# Shaping a nanobody against a Dietzia DUF3846 protein

Let's begin with a glutamate. It sits in an acidic loop of our target, the DUF3846 domain-containing protein from Dietzia, and a tyrosine, a tryptophan and a threonine from our nanobody gather around it. The structures and binding effects we discuss, however believable, are computed rather than measured.

Here is the target: MGTTGLLVGADGTLAAVTVAQANGSHLASMYSHIGCRTVDVISVSTNAGTLDVWVDDEGAFTAAQNVIMSAVLTALTGHSALTFGNALILTSNDEGETLSLTAEQRHLITEVHKVAQAIPGVQDEIEAATLDAILAGRY

And here is the starting nanobody: EVQLVESGGGVVQPGGSLRLSCVASRITFRLLVMAWYRQTPGNQRDWLATIHRQGGTKYADSVKGRFTVSRDNAKNTVYLQMNSLRPEDTALYYCRDVLGDYWGQGTLVTVSS

This is the structural model for those sequences.
Amino acid sequence: MGTTGLLVGADGTLAAVTVAQANGSHLASMYSHIGCRTVDVISVSTNAGTLDVWVDDEGAFTAAQNVIMSAVLTALTGHSALTFGNALILTSNDEGETLSLTAEQRHLITEVHKVAQAIPGVQDEIEAATLDAILAGRY
Amino acid sequence: EVQLVESGGGVVQPGGSLRLSCVASRITFRLLVMAWYRQTPGNQRDWLATIHRQGGTKYADSVKGRFTVSRDNAKNTVYLQMNSLRPEDTALYYCRDVLGDYWGQGTLVTVSS
Repeated sequence: MGTTGLLVGADGTLAAVTVAQANGSHLASMYSHIGCRTVDVISVSTNAGTLDVWVDDEGAFTAAQNVIMSAVLTALTGHSALTFGNALILTSNDEGETLSLTAEQRHLITEVHKVAQAIPGVQDEIEAATLDAILAGRY
Repeated sequence: EVQLVESGGGVVQPGGSLRLSCVASRITFRLLVMAWYRQTPGNQRDWLATIHRQGGTKYADSVKGRFTVSRDNAKNTVYLQMNSLRPEDTALYYCRDVLGDYWGQGTLVTVSS
């Protein structure tokens, strides 16, 4: 049985993903989808409920800025936000257990992602952030 | 794999207070989401409180205002301060690393006169 979420790639892609449990934990699957060894979470309240944005805890030092995810977070929160590397979006209950995104949450993320991609200059910023990471030895 | 050890349980009179501790060891990852539960014989574990590494907390209605969860990230320790204890708070208390789904063995709290 899998938990379904959305992966916002640092390359600007949006993909549905299944986050598996191993030994009662989603962590191994999160690491695999994000491409990291340690995660952190940014939680956002929306009209469709809480969104948990999982990222590489060390991403600011190891990965390219995720221009699209940063733009999506800024749109959802109204505040400037920076994220790095691939971002995995899920939701959670009050106990903190990871849950599949609802249809409403997937729709919201998909629509805001489309708007973010349409911002002039976003593709150039994605390419620039990727080059900076390569030159710094991040990839 | 993380190992969790609860302590601080004991016998207390109604209206009294106890502070439980949960010490984590064998940590290879950050403990982002920690929670407290309790269990009485013949029943499922009841969720009490959750605390995020950055300090955000949530509580079950049954304990809100009486119990406070806190954490010391430098010591990898989570606490449950229990005030105004009632006989119905008698239970085995567990801490949990929610994301890793690791549980301690529990600490017994008995509230009786």

We number sequentially along each chain, without an antibody scheme. That glutamate is target Glu95, and its binder partners are Tyr37 and Trp47 in the framework and Thr50 in CDR2. The binder's CDR1 meets target Tyr31, Val39, Trp54 and Asp57, while CDR3 reaches from target Gly96 and Glu97 across to Gly24, Ser25 and Leu27. Each variant is compared with the best design so far, which we call the template.

## L32Y

In the presence of L32Y, predicted binding to the target appears diminished. Leu32, in CDR1, rests against target Val39 and Trp54. Tyrosine keeps both, reaches target Leu27 and hydrogen-bonds to the Val39 backbone. But binder Leu99 loses its hold on target Ser25 and Leu27, so the larger ring may gain its contacts at a neighbour's expense. We keep leucine.

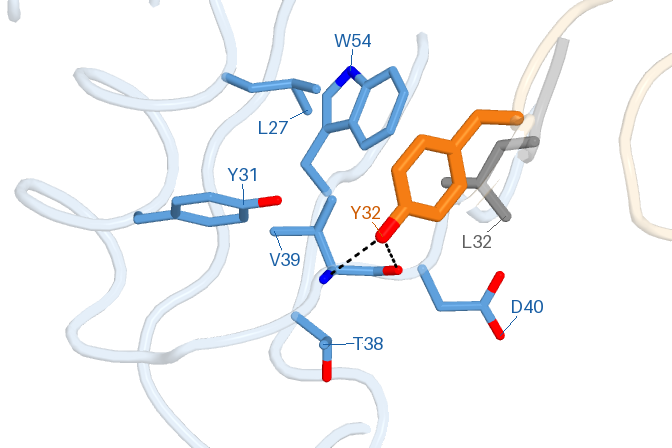
L32Y, with the old side chain in gray, the new one in orange, and target residues including Leu27, Val39 and Trp54 in blue. The close-ups each come from a single predicted structure, whose polar contacts are dashed; some don't hold up in repeat predictions, and the text doesn't count them.

## H52K

H52K likely makes the nanobody a tighter binder than the template, by prediction. His52, in CDR2, has no stable partner. Lysine hydrogen-bonds to target Ser43 and Ser92 and forms a salt bridge with target Asp52, as suits a long, positive side chain.

Elsewhere, binder Arg53 and Gln54 engage target Asp40, while binder Lys58 and Leu99 give up some contacts, so the benefit may reflect a wider adjustment. This variant becomes the template.

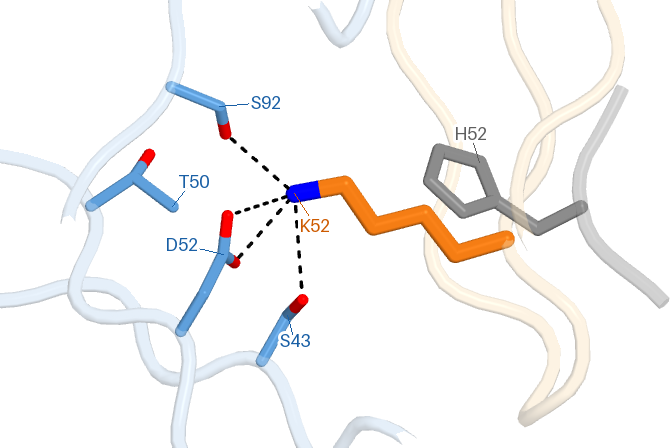
H52K beside target Ser43, Asp52 and Ser92.

## R96V

The R96V variant is predicted to bind the target far worse. Arg96, in CDR3, forms salt bridges with target Glu95 and Glu97. Valine is short and uncharged, and with it the nanobody has no reliable placement on the target. We can infer that the acidic loop needs its positive partner, and we keep arginine.

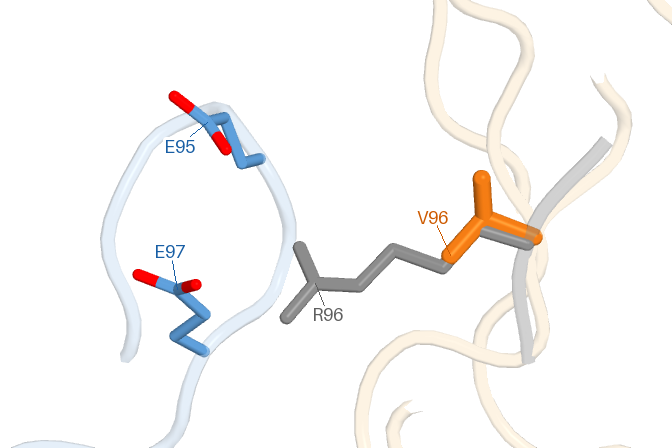
R96V, laid onto the earlier design's pose, with target Glu95 and Glu97.

## R30M

With R30M, computed affinity holds. Arg30, in CDR1, lies against target Asp57 and pairs with its charge, whereas neutral methionine makes no lasting contact. Notice, though, that binder Arg53 now bridges to that same aspartate, which may cover the loss. The template is unchanged.

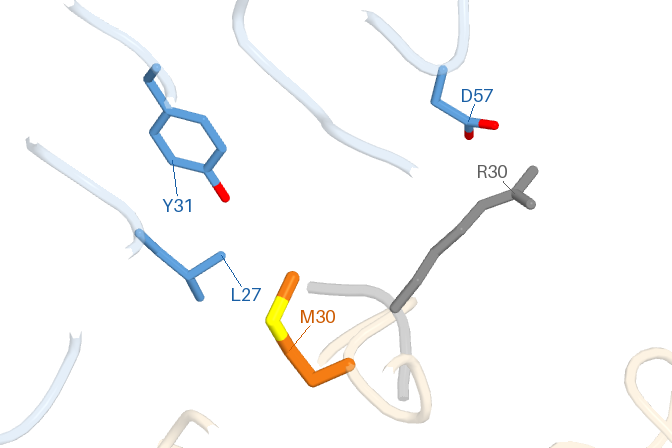
R30M near target Leu27, Tyr31 and Asp57.

## L99P

In the presence of L99P, modelled binding appears enhanced. In this template, Leu99 of CDR3 contacts only target Trp54. Proline keeps that contact and recovers both the packing against target Leu27 and the backbone hydrogen bond to target Ser25. Binder Asp101 also returns to target Gly24.

Proline restricts the backbone, so it may hold the loop in a shape that fits here. A few contacts disappear, including the bridge from binder Arg96 to target Glu95, but the balance is favorable and we carry L99P forward.

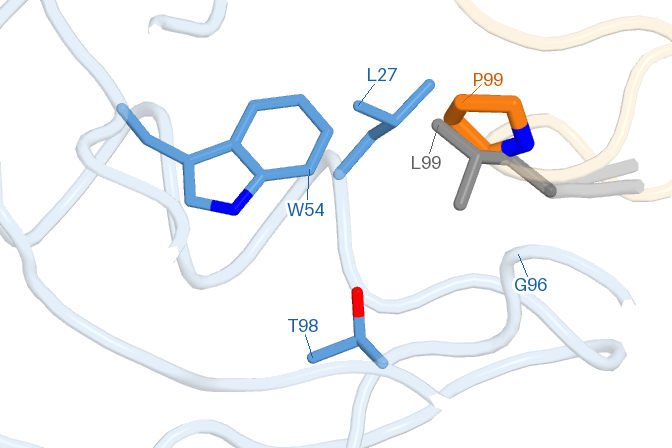
L99P with target Leu27, Trp54 and Gly96.

## V98K

V98K is expected to make the nanobody a far looser binder than the template. Val98, in CDR3, nestles against target Gly96 and Glu97. You might think lysine would suit this acidic neighbourhood, yet no dependable bound arrangement emerges. Glycine lets a partner come very close, and there may be room only for something compact. Valine stays.

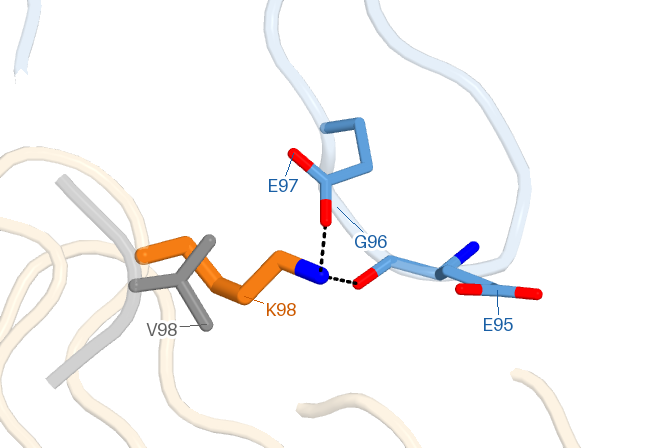
V98K beside target Glu95, Gly96 and Glu97.

## T50N

The T50N variant binds the target far worse in the prediction. Binder Thr50 presses against target Glu95 and hydrogen-bonds to its backbone. Asparagine bonds to the backbone of both target Asp94 and Glu95, but the packing goes, as does the hydrogen bond from binder Tyr37 to that glutamate. Extra backbone bonding apparently cannot replace the fit of threonine, which we retain.

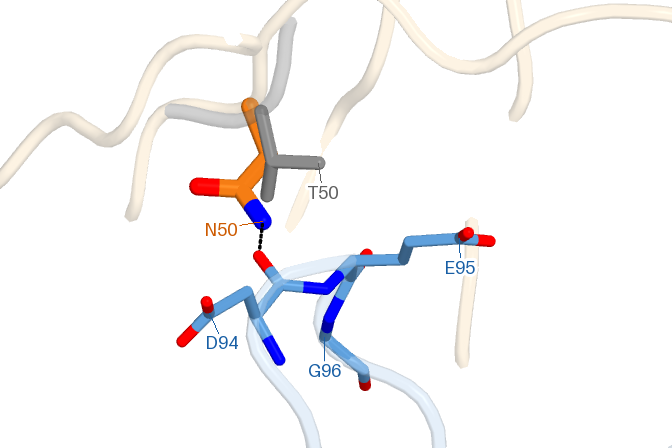
T50N against target Asp94, Glu95 and Gly96.

## K52H

After K52H, predicted affinity holds. In this comparison, binder Lys52 shows just its hydrogen bond to target Ser43, and histidine only grazes that serine. We have reversed a helpful mutation at no clear cost, and the contacts don't fully explain why. The template now includes Pro99, so the value of lysine may depend on its background. Lysine remains in place.

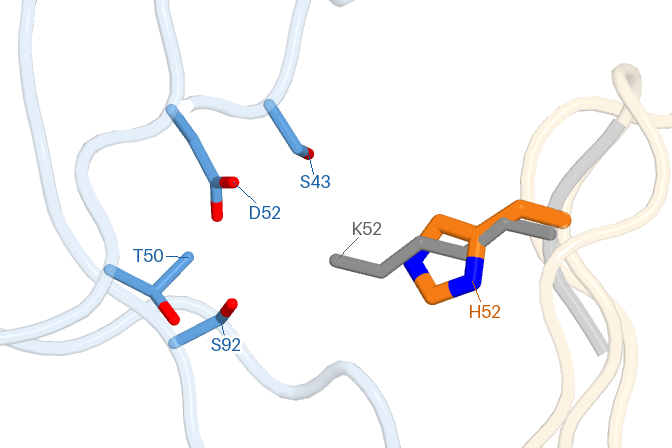
K52H among target Ser43, Thr50, Asp52 and Ser92.

## G100D

In the presence of G100D, computed binding appears unaffected. Gly100, in CDR3, brushes target Ser25 and Leu27. Aspartate hydrogen-bonds to the serine, and binder Arg96 regains its bridge to target Glu95. Meanwhile, binder Pro99 leaves target Trp54 and binder Asp101 leaves target Gly24. Gains and losses seem to cancel, and we stay with glycine.

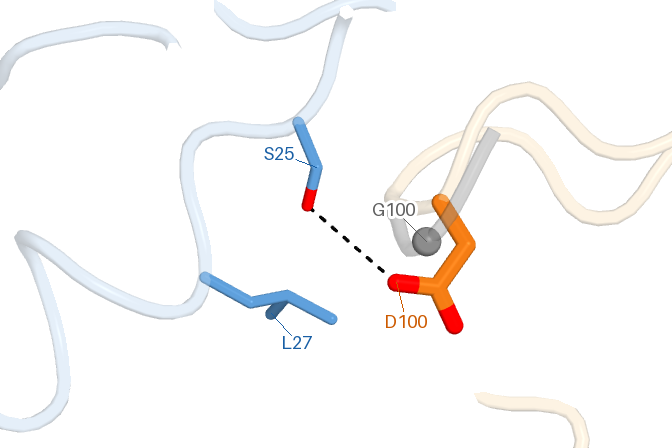
G100D next to target Ser25 and Leu27.

## L32M

L32M likely gives a looser binder than the template, as modelled. Binder Leu32 now sits against target Val39 and Asp40, and methionine keeps only the aspartate. A new contact between binder Phe29 and target Leu27 evidently doesn't compensate. Taken with the tyrosine variant, this suggests that leucine's shorter, branched shape fits the spot, so it stays.

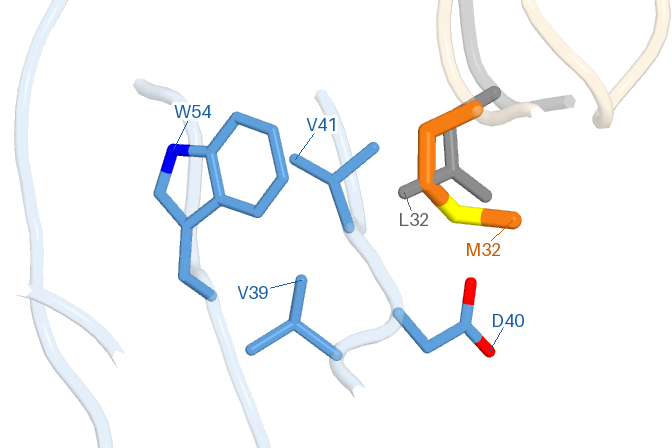
L32M with target Val39, Asp40, Val41 and Trp54.

## P99S

The P99S variant is expected to bind the target worse. Serine preserves this CDR3 position's backbone hydrogen bond to target Ser25 and its contact with Leu27, but loses target Trp54. Binder Phe29 again picks up target Leu27. A small polar side chain is probably a poor substitute for proline's nonpolar ring against tryptophan. We keep proline.

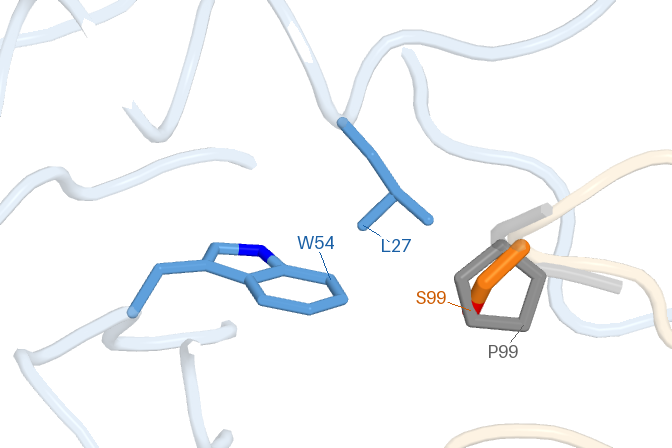
P99S facing target Leu27 and Trp54.

## T50H

As a result of T50H, predicted affinity decreases sharply. Histidine lies against target Glu95 and Gly96 and bonds to the backbone of target Asp94, but it lacks binder Thr50's bond to the Glu95 backbone. Recall that asparagine keeps that bond and loses the packing. Threonine may be favored because it supplies both in a small space, and it remains in the template.

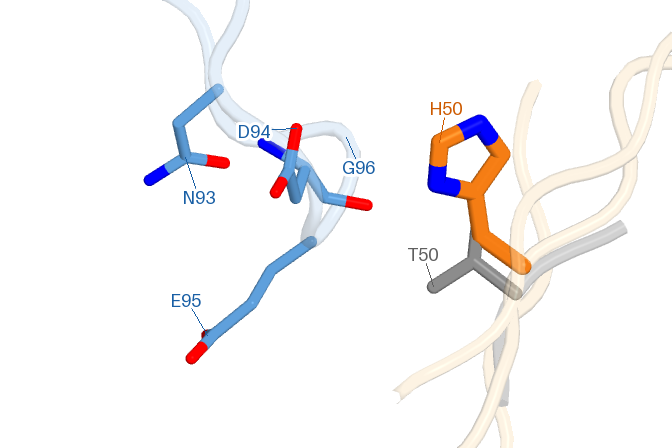
T50H alongside target Asn93, Asp94, Glu95 and Gly96.

## G56I

In the presence of G56I, predicted binding appears enhanced. Gly56, in CDR2, has no persistent contact, and even isoleucine only skims target Ser43. However, binder Gln54 gains a hydrogen bond to that serine's backbone, while binder Arg30 loses its packing against target Asp57. The benefit may be indirect, with a branched residue steadying the loop where glycine leaves it flexible. G56I joins the template.

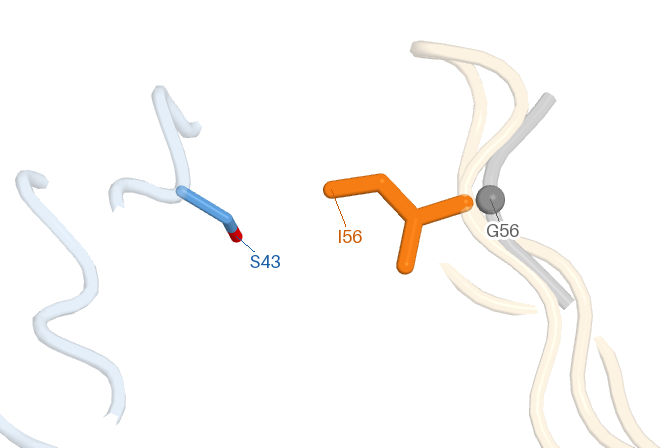
G56I near target Ser43.

## K52L

K52L is predicted to make the nanobody a looser binder than the template. Binder Lys52 hydrogen-bonds to target Ser43 and pairs with target Asp52. Leucine can do neither, and hardly reaches the serine.

Around it, binder Gln54 moves its backbone partner from target Ser43 to Val41, binder Lys58 bridges to target Asp94, and binder Arg96 loses packing against target Glu97. A purely nonpolar side chain seems ill suited to this polar patch, so we keep lysine.

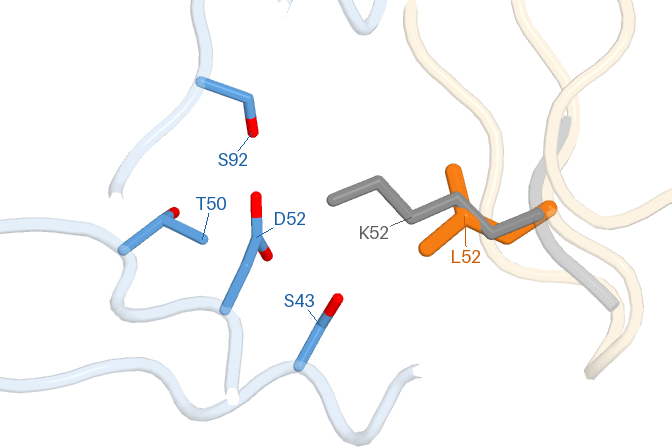
K52L with target Ser43, Asp52 and Ser92.

## D101N

The D101N variant is computed to bind the target about as well. Asp101, in CDR3, leans on target Gly24. Asparagine does the same and adds a hydrogen bond to the backbone of target Asn23. The negative charge seems dispensable, and the new bond may simply replace one with water. We leave the template as it is.

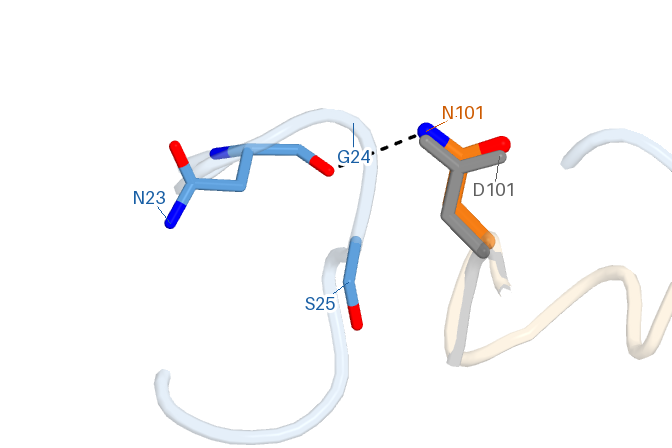
D101N beside target Asn23, Gly24 and Ser25.

## T28K

Following T28K, modelled affinity holds. Thr28, in CDR1, makes only glancing contact with target Thr38, and lysine finds no regular partner. Even against an acidic site, an added positive charge appears to offer little unless it meets a carboxylate. The mutation is not carried forward.

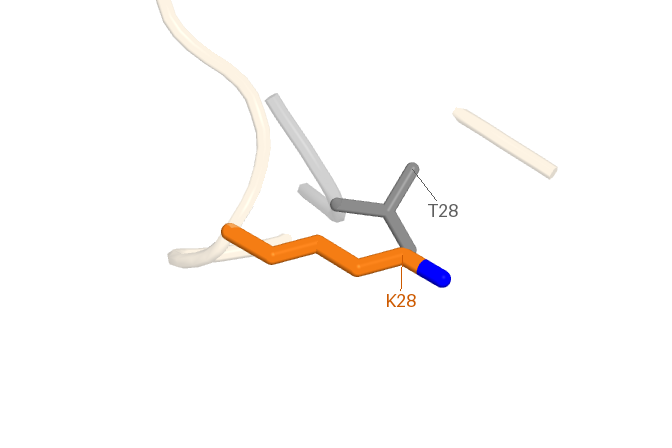
T28K, with no target residue close enough to be drawn.

## K52R

In the presence of K52R, predicted binding appears unaffected. Arginine reproduces binder Lys52's hydrogen bond to target Ser43 and its salt bridge with target Asp52, and also bonds to target Ser92. Binder Lys58 gains a bridge to target Asp94, while binder Thr50 and Gln54 lose their bonds to the backbones of target Asp94 and Ser43, respectively. Either long, positive side chain seems to serve, and the template keeps lysine.

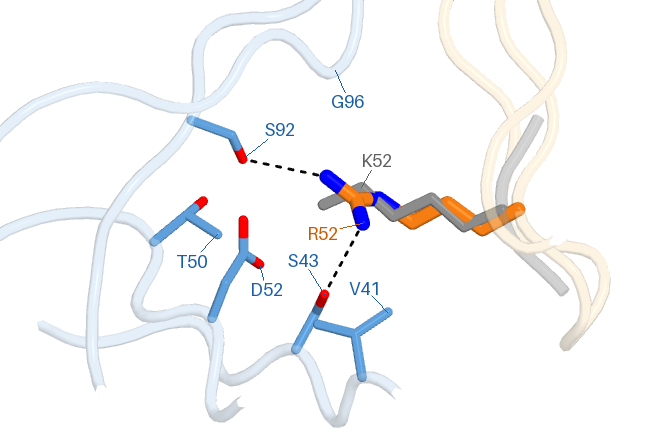
K52R among target residues including Ser43, Asp52 and Ser92.

## H52K, G56I and L99P together

Our best design carries H52K, G56I and L99P. It is predicted to bind far better than the starting nanobody, and its interface is modelled with confidence.

Here is its sequence: EVQLVESGGGVVQPGGSLRLSCVASRITFRLLVMAWYRQTPGNQRDWLATIKRQGITKYADSVKGRFTVSRDNAKNTVYLQMNSLRPEDTALYYCRDVPGDYWGQGTLVTVSS

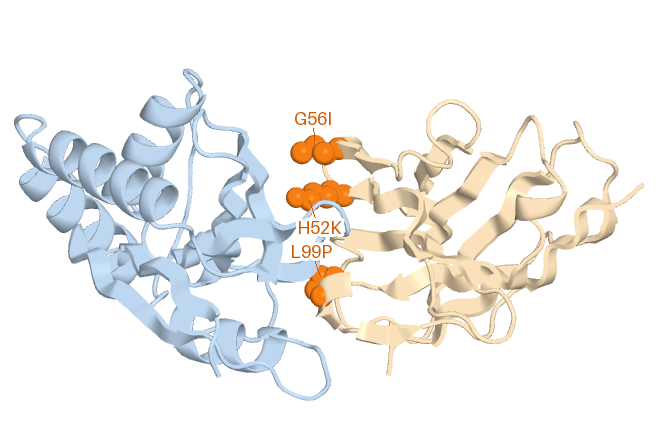
The whole final complex, with the target in pale blue, the binder in pale orange, and the side chains changed by H52K, G56I and L99P as orange spheres.

So what does this target want from a binder? At its acidic loop, from Asp94 to Glu97, the predictions favor a close fit: binder Thr50 for packing and backbone hydrogen bonding, Arg96 for positive charge, and Val98 for compact nonpolar contact. Mutations at these positions bring the largest predicted losses. Binder Tyr37 and Trp47 complete the grip on the glutamate we began with, although no variant tests them.

Along target Leu27, Val39 and Trp54, the predictions favor modest nonpolar side chains, with leucine at binder position 32 and proline at 99. Facing target Ser43 and Asp52, they favor lysine or arginine at binder position 52, though histidine does about as well in one background. Isoleucine is preferred to glycine at binder position 56, perhaps for loop shape. Binder positions 28, 30, 100 and 101 each tolerate the mutation tried.

What the predictions discourage in the binder is a longer or bulkier residue at 32 or 50, leucine at 52, serine at 99, valine in place of Arg96, and lysine in place of Val98. On this acidic target, positive charge appears to help only where the side chain both fits and finds a partner.